Charged side chains are comfortable in water, and covering them comes at a price. That is the problem posed by this site on a Collinsella type II toxin-antitoxin system RelE/ParE family toxin, a largely helical surface mixing acidic, basic and nonpolar residues. The binder is an antibody Fv. All structures and outcomes here are model predictions, untested by experiment.

Target: MAYNVKILPTAEQEVDDIVDYLLGHGIFTARHFPDKYRSQLQLLQSGVVDYGLSKLPELAVLGYHACLVNSYVMLYYYDNEDVVIAHVFHQSQDYAALVISRNRFELLDDD

Starting design: VH: EVQLVESGGGLIQPGGSLRLSCVVSGFDVDYLFLSWIRQAPGKGLEWVSVIYLTGDTYYADSVKGRFTISRDSSQNTLYLQMNSLRAEDTAVYYCARGPSKLYAWGQGTLVTVSS VL: DIQMTQSPSPLSASVGDRVTITCQASQDISNKLNWYQQKPGKAPKLLIHDASTLQAGVPSRFSGSGSGTDFTFTISSLQPEDIATYYCQQYVGYPLTFGGGTKVEIK

This is the structural model for those sequences.
């Protein structure tokens, strides 16, 4: 089953922050993460792969799935025919706390 | 360091078309989030459009259907195709790096839409 | 759309004064607010992101605070080079929206 990939604005800004950080560490490093990010999005869109619920109970109960993009955790959930990318954090961060805090956003218009 | 240089502005009559260019240096255009922001003379800043790293695009309601954001990796250039121009589109147009936090800006190119 | 209301505009102050600019959002934007400085004839420059985080290289006299709907930008001791228009900008949703700007002048 194929999905529509939707990416929340917070996730896009988190991805841009990663690219900005990696640019300080070299061009090859800065390209590698976006290449892997795009590949993971394509796999999720295809519906062939689901990496399962987050291993963190506080995220799993909210319905968050998790997969790795290099050293980064991509958090996503399903909404009917959509796979929604909600967050991208470095795996060493306390990202469960970051998700649960005052991070309630108005969603972008559907397009 | 990512640097941005706009060009393609000028004087055009209402209903006309222009294509703005933003030449990117320091990194590949396909790996960046890039936005167009405009500023009417003596006025504030207005968001126009963004292209995401994924290729997804978004537009302000005032330009939807008339403006198209795109990029060309072979020339490392971001474009804004502006059709059906109106007097209220008169502004300095900036390209900027970022989908939301606009880290770097070009110096802008002036578009004047006048009879 | 989320409306951003800045005040005061304009603002005149003396060198060394503490300058305070406020920005109010029409709905809760958490801390998703940026501050930009635009000097005459120049492109804007990002100074503060996420309400209170200074960009690298930005002088420590600049600061930001707030969350939710009410935000404050402060210059602790105004310098001549701080003559500019300052804009707030929310990024919780599209369209991205900016405040109307506050032009800071030395009297």
């Amino acid at each position: 089953m194929a999905y529509n990939v939707k990416i929340l604005p917070t996730a896009e800004q988190e991805v841009d922050d990663i690219v900005d950080y990696l640019l300080g560490h070299g061009i090859f490093t800065a390209r590698h993460f976006p290449d892997k990010y795009r590949s993971q999005l394509q796999l999720l869109q295809s519906g062939v792969v689901d990496y399962g619920l987050s291993k963190l109970p506080e995220l799993a109960v909210l319905g968050y799935h998790a997969c790795l993009v290099n050293s980064y955790v991509m958090l996503y959930y399903y909404d009917n025919e959509d796979v929604v990318i909600a967050h991208v954090f470095h795996q060493s961060q306390d990202y469960a706390a970051l998700v649960i805090s005052r991070n309630r956003f108005e969603l972008l218009d559907d397009d | 360091e990512v640097q941005l240089v706009e060009s393609g502005g000028g004087l055009i009559q209402p209903g006309g078309s222009l294509r703005l260019s933003c030449v990117v240096s320091g990194f590949d255009v396909d790996y960046l989030f890039l936005s167009w922001i405009r500023q009417a003379p003596g006025k504030g800043l207005e968001w126009v459009s963004v292209i995401y790293l994924t290729g997804d695009t978004y537009y302000a309601d005032s330009v939807k259907g008339r403006f198209t954001i795109s990029r060309d990796s072979s020339q490392n250039t971001l474009y804004l195709q502006m059709n059906s121009l109106r007097a209220e589109d008169t502004a300095v147009y900036y390209c900027a790096r970022g989908p939301s936090k606009l880290y770097a800006w070009g110096q802008g190119t002036l578009v004047t839409v006048s009879s | 759309d989320i409306q951003m209301t800045q005040s005061p505009s304009p603002l005149s102050a003396s060198v060394g004064d503490r300058v305070t600019i406020t920005c109010q959002a029409s709905q809760d934007i958490s801390n998703k607010l940026n501050w930009y400085q635009q000097k005459p004839g120049k492109a804007p420059k990002l100074l503060i992101h996420d309400a209170s985080t200074l960009q690298a290289g930005v002088p420590s006299r600049f600061s930001g605070s707030g969350s939710g709907t009410d935000f404050t930008f402060t210059i602790s001791s105004l310098q001549p080079e701080d003559i500019a228009t300052y804009y707030c900008q929310q990024y919780v949703g599209y369209p991205l929206t900016f405040g109307g700007g506050t032009k800071v002048e030395i009297k």

H: and L: mark the antibody's heavy and light chains, each numbered sequentially. Residues without a prefix belong to the target.

Problem: In round 1, L:Lys32 in CDR-L1 only grazes Asn103. Can the L:Lys32Tyr variant out-bind the starting design?

Solution: No, it is predicted to tie. The tyrosine rests against Thr10, Arg102 and Phe105, but this extra contact brings no clear benefit, and the lysine stays.

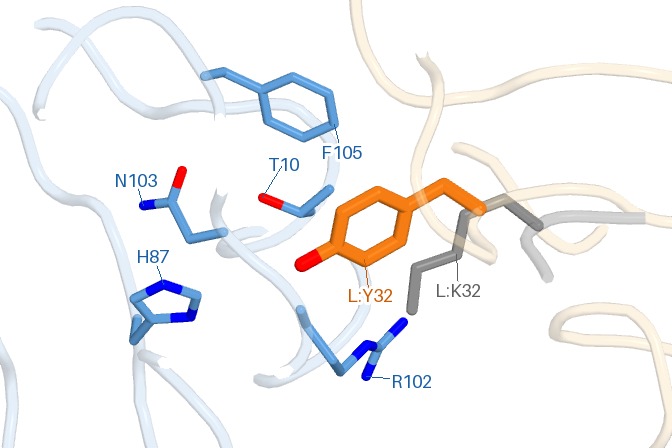
L:Lys32Tyr near Thr10, Arg102 and Phe105, with the old side chain gray, the new one orange and target residues blue. Each close-up shows one of several predicted models, with close polar atoms joined by dashes; the text counts only contacts that most of the models share.

Problem: H:Gly26 in CDR-H1 brushes Ile27. Suppose round 2 swaps in H:Gly26Ile. Would that upgrade binding?

Solution: No, the prediction is more of a wash. Isoleucine also just skims Ile27, so its bulk probably buries little. Glycine is kept.

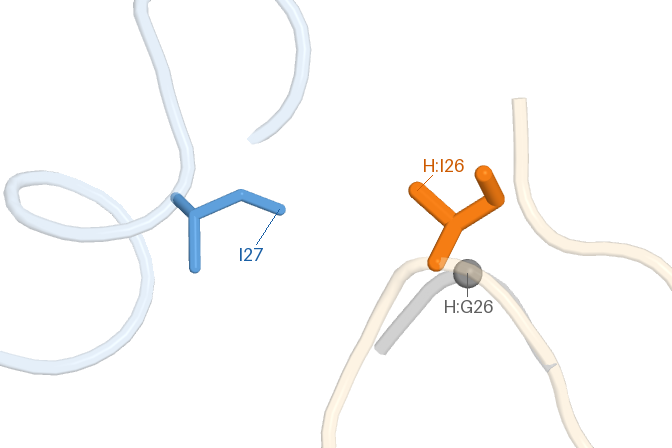
H:Gly26Ile beside Ile27.

Problem: H:Tyr58 in CDR-H2 has no lasting contact with the target. Does round 3's H:Tyr58Lys variant show enhanced affinity?

Solution: Yes, predicted affinity is enhanced, making this the best design so far. Lysine forms a salt bridge with Asp109 in the acidic C-terminal tail, and H:Arg97 settles against Asp20. A long, positive side chain probably finds a partner that tyrosine could not use.

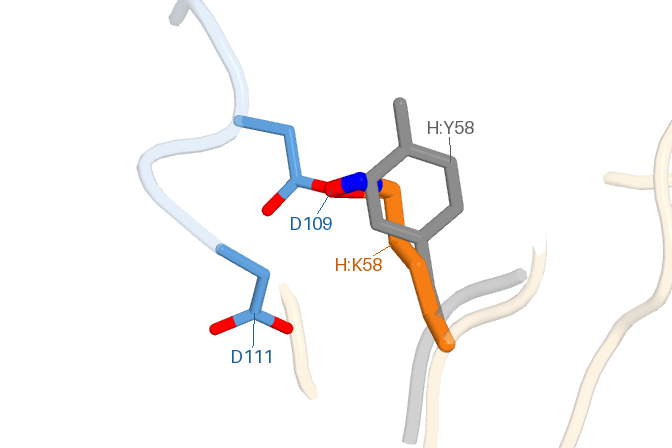
H:Tyr58Lys with Asp109 and Asp111.

Problem: H:Phe33 in CDR-H1 lies against Glu12, Val15 and Asp16. Is H:Phe33His in round 4 a good or bad idea for binding?

Solution: A good idea: predicted affinity rises, and the mutation carries forward. Histidine hydrogen-bonds to the side chain and backbone of Glu12 while still touching Asp16. Phenylalanine covers these acids without offering a hydrogen bond, so a polar ring likely repays more of the cost of displacing their water.

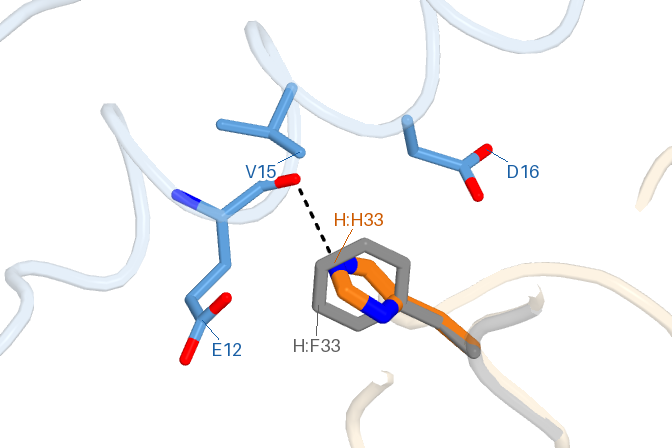
H:Phe33His with Glu12, Val15 and Asp16.

Problem: H:Lys101 in CDR-H3 leans on Gln13, with a backbone hydrogen bond there, and forms a salt bridge with Asp17. In round 5, can H:Lys101Arg out-bind the best design so far?

Solution: No, the two tie in the model, and lysine remains. Arginine reproduces those contacts, although H:Tyr103 loses its hydrogen bonds to Gln13 and Asp17. Either positive side chain seems to serve.

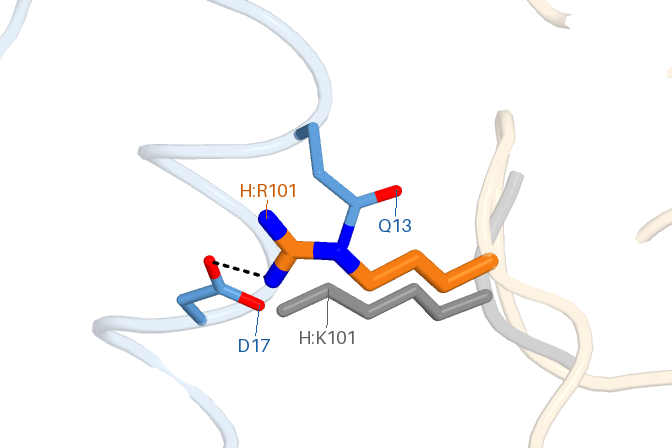
H:Lys101Arg with Gln13 and Asp17.

Problem: H:Asp30 in CDR-H1 makes a backbone hydrogen bond with Arg38. Would H:Asp30Glu be an upgrade in round 6?

Solution: No, computed binding is about level, so aspartate stays. Glutamate only brushes Arg38, and the longer acid gains no salt bridge. The lost hydrogen bond apparently costs little.

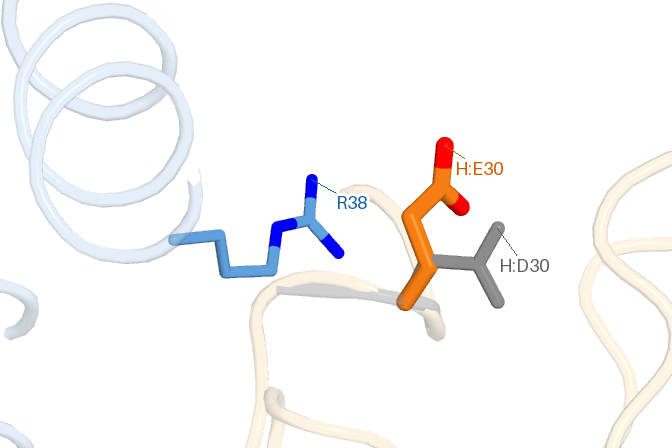
H:Asp30Glu beside Arg38.

Problem: H:Gly98 in CDR-H3 lightly touches Asp16. Does round 7's H:Gly98Ala variant show enhanced affinity?

Solution: No, predicted affinity is diminished, and glycine is retained. Alanine grazes Gln13 and Asp16, and H:Tyr103 loses its hydrogen bond to Gln13. That bond also vanishes in round 5 without harm, so the contacts leave the drop unexplained. The loop may need glycine's small size or backbone freedom.

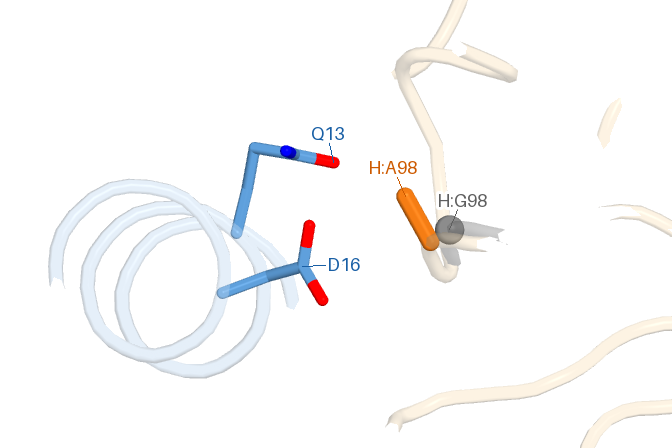
H:Gly98Ala with Gln13 and Asp16.

Problem: L:Tyr94 in CDR-L3 rests on Pro9. How about L:Tyr94Phe in round 8: good or bad for binding?

Solution: Neither, really. Predicted binding holds steady, and tyrosine stays. Phenylalanine makes only slight contact with Pro9, suggesting that neither the hydroxyl nor a snug fit there matters much.

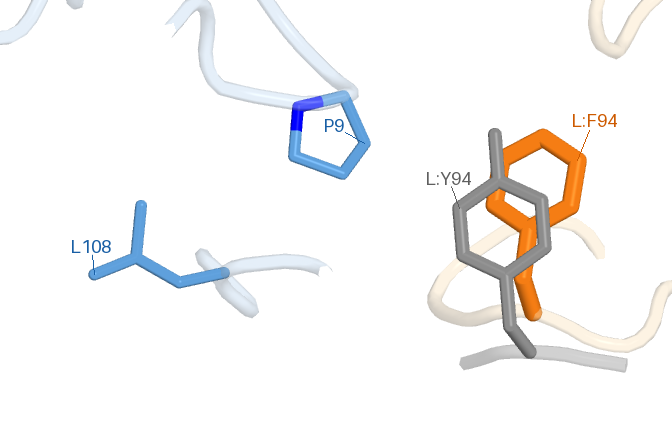
L:Tyr94Phe with Pro9 and Leu108.

Problem: H:Phe27 in CDR-H1 nestles among Val19, Leu23, Ile27, Ala30 and Arg31. In round 9, can H:Phe27Thr out-bind the best design so far?

Solution: No, it is predicted to fall short and is dropped. Threonine keeps only Leu23, which H:Val2 now also touches, and H:Ser100 loses its backbone hydrogen bond to Gln13. A small polar side chain likely leaves this mostly greasy patch underfilled.

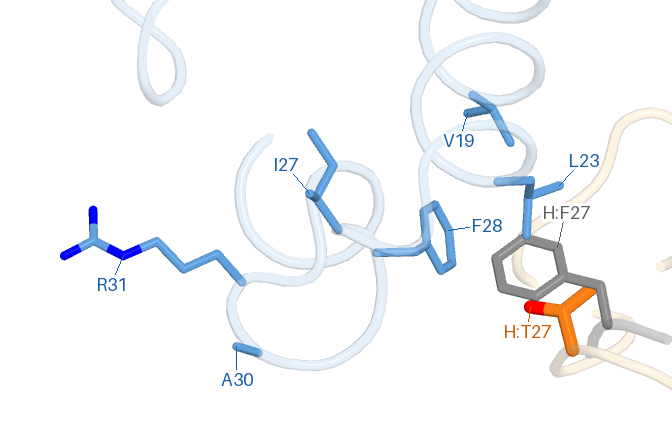
H:Phe27Thr with Val19, Leu23, Ile27, Ala30 and Arg31.

Problem: L:Gly93 in CDR-L3 skims Leu107. Suppose round 10 brings in L:Gly93Asn. Would binding get an upgrade?

Solution: No, the model calls it a wash, and glycine remains. Asparagine touches Leu107 just as faintly, and its amide finds no hydrogen-bonding partner on the target.

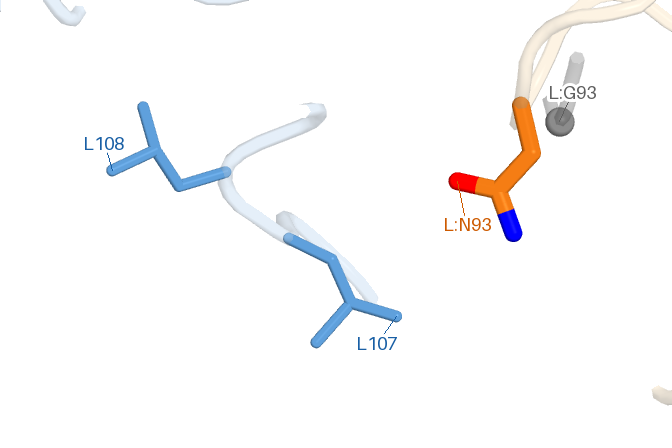
L:Gly93Asn with Leu107 and Leu108.

Problem: L:Val92 in CDR-L3 sits against Leu107. Does round 11's L:Val92Gly variant show enhanced affinity?

Solution: No, predicted affinity is comparable, so valine stays. Glycine gives up most of the Leu107 contact, while L:Lys32 gains a hydrogen bond to Thr10 and is no longer close to the like-charged Arg102. These changes may cancel, or the valine may simply contribute little.

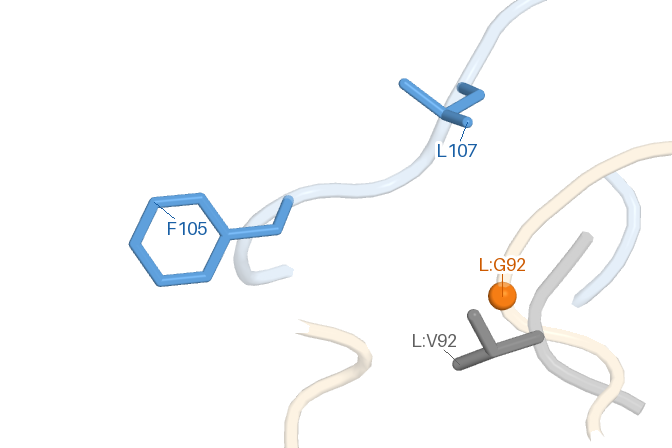
L:Val92Gly with Phe105 and Leu107.

Problem: H:Tyr31 in CDR-H1 fits against Arg31, Pro34, Asp35 and Arg38, and hydrogen-bonds to Asp35. Is H:Tyr31Trp in round 12 a good or bad idea?

Solution: A bad idea: predicted binding drops sharply, and tyrosine is kept. Tryptophan retains Pro34 and Arg38 but loses Arg31 and Asp35, hydrogen bond included. The site probably suits a narrower ring tipped with a hydroxyl.

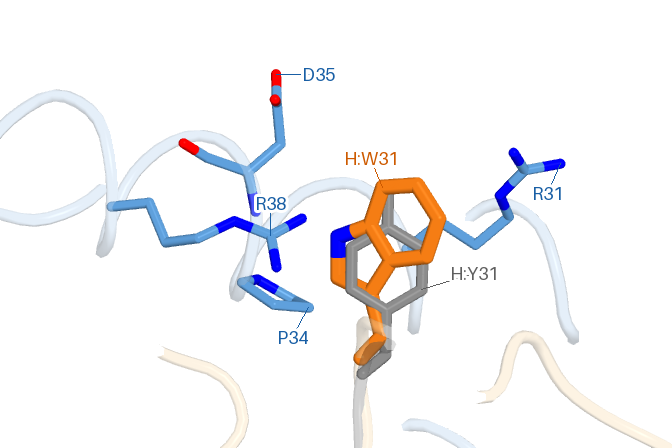
H:Tyr31Trp with Arg31, Pro34, Asp35 and Arg38.

Problem: H:His33 hydrogen-bonds to Glu12 and touches Asp16. In round 13, can H:His33Asn out-bind the best design so far?

Solution: No, a tie is predicted, and histidine stays. Asparagine hydrogen-bonds to Asp16 instead. Together with round 4, this suggests that the position rewards a hydrogen-bond donor for either acid, with or without a ring.

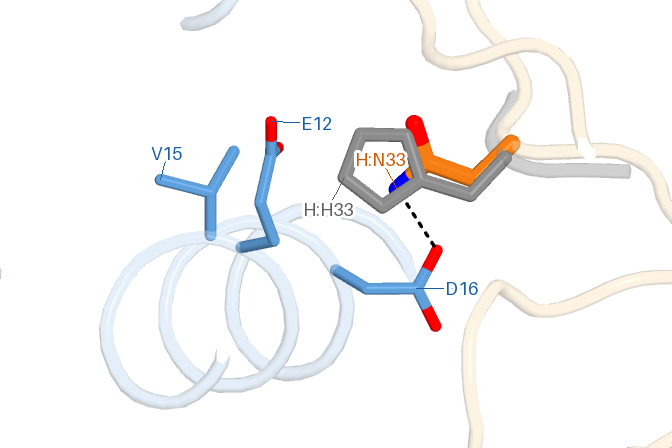
H:His33Asn with Glu12, Val15 and Asp16.

Problem: H:Tyr103 in CDR-H3 hydrogen-bonds to Gln13 and Asp17. Suppose round 14 swaps in H:Tyr103Arg. Would that upgrade binding?

Solution: Yes, it is a predicted upgrade and becomes the best design so far. Arginine forms salt bridges with Asp16, Asp17 and Asp20, and also lies against Asp20. These acids cluster on neighboring helical turns, which likely suits arginine's broad, positive tip. That appears to outweigh H:His33 losing touch with Asp16 and the Glu12 backbone.

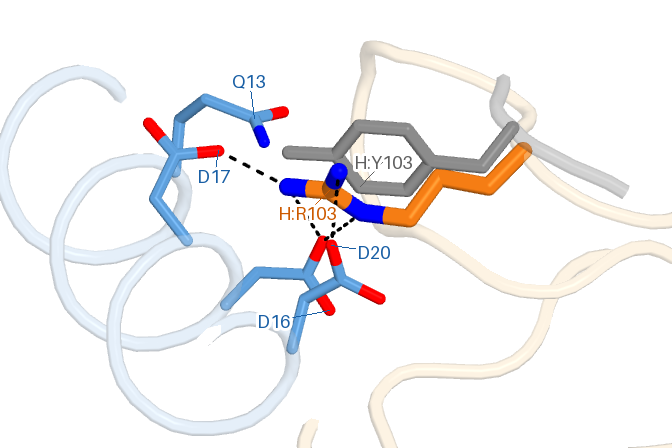
H:Tyr103Arg with Gln13, Asp16, Asp17 and Asp20.

Problem: H:Tyr31 still contacts Arg31, Pro34, Asp35 and Arg38, with its hydrogen bond to Asp35. With H:Arg103 now present, does H:Tyr31Trp enhance affinity in round 15?

Solution: No, predicted affinity is diminished, though less steeply than before, and tyrosine stays. This time tryptophan touches Asp35 as well as Pro34 and Arg38. Both attempts lose the Arg31 contact and the Asp35 hydrogen bond, making these the likely causes.

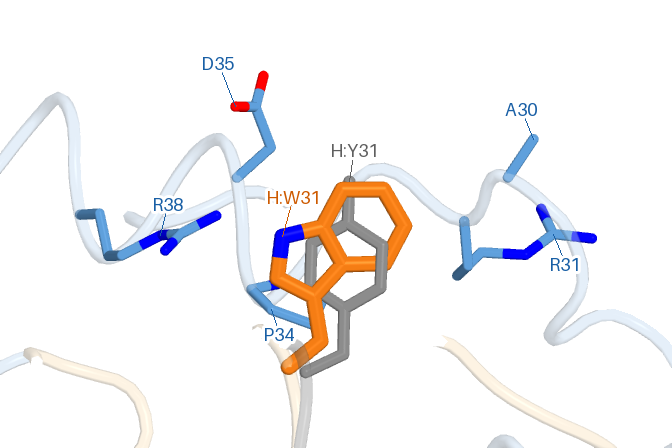
H:Tyr31Trp with Arg31, Pro34, Asp35 and Arg38.

Problem: H:Leu53 in CDR-H2 lies against Pro34 and Tyr37 and makes a backbone hydrogen bond with Arg38. What about H:Leu53Ala in round 16: good idea or bad?

Solution: A bad idea, as computed binding drops, so leucine remains. Alanine preserves the backbone bond but reaches neither Pro34 nor Tyr37. Lost nonpolar contact is the likely reason, although H:His33 also shifts its contacts and H:Asp56 comes near the like-charged Glu12.

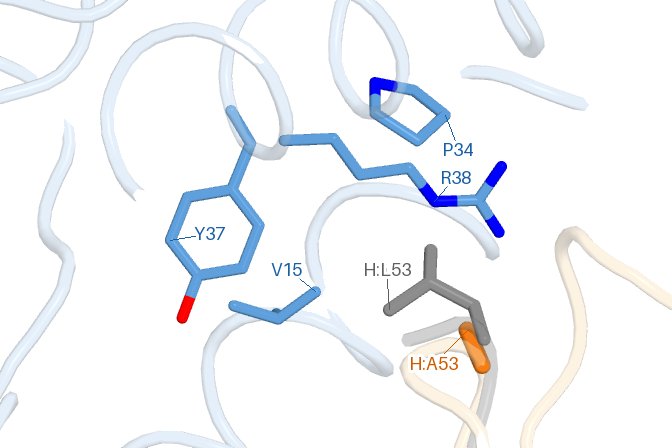
H:Leu53Ala with Pro34, Tyr37 and Arg38.

The best design overall comes from round 14 and carries H:Phe33His, H:Tyr58Lys and H:Tyr103Arg. It is predicted to bind far better than the starting design, and its interface is modelled with confidence.

Final design: VH: EVQLVESGGGLIQPGGSLRLSCVVSGFDVDYLHLSWIRQAPGKGLEWVSVIYLTGDTKYADSVKGRFTISRDSSQNTLYLQMNSLRAEDTAVYYCARGPSKLRAWGQGTLVTVSS VL: DIQMTQSPSPLSASVGDRVTITCQASQDISNKLNWYQQKPGKAPKLLIHDASTLQAGVPSRFSGSGSGTDFTFTISSLQPEDIATYYCQQYVGYPLTFGGGTKVEIK

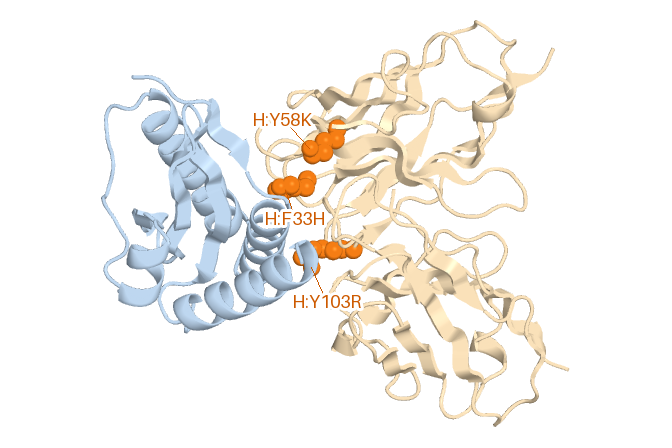
The whole final complex, with the target pale blue, the binder pale orange and side chains that differ from the start as orange spheres.

So what does this target want? The predictions favor a binder led by its heavy chain, with positive side chains at H:97, H:101 and H:103 facing Asp16, Asp17 and Asp20, and a hydrogen-bond donor at H:33 near Glu12. Lysine at H:58 is favored too, though its Asp109 salt bridge is not among the final model's main contacts.

On the nonpolar patches, they favor substantial hydrophobic side chains: H:Phe27 around Leu23 and Ile27, and H:Leu53 against Pro34 and Tyr37. H:Tyr31 supplies both a ring and a hydroxyl for Asp35, while H:Asp28 pairs with Arg31 throughout, though it is never varied.

The predictions argue against shrinking H:Phe27 or H:Leu53, putting tryptophan at H:31, or adding even a methyl group to H:Gly98. The light-chain mutations tried make little predicted difference.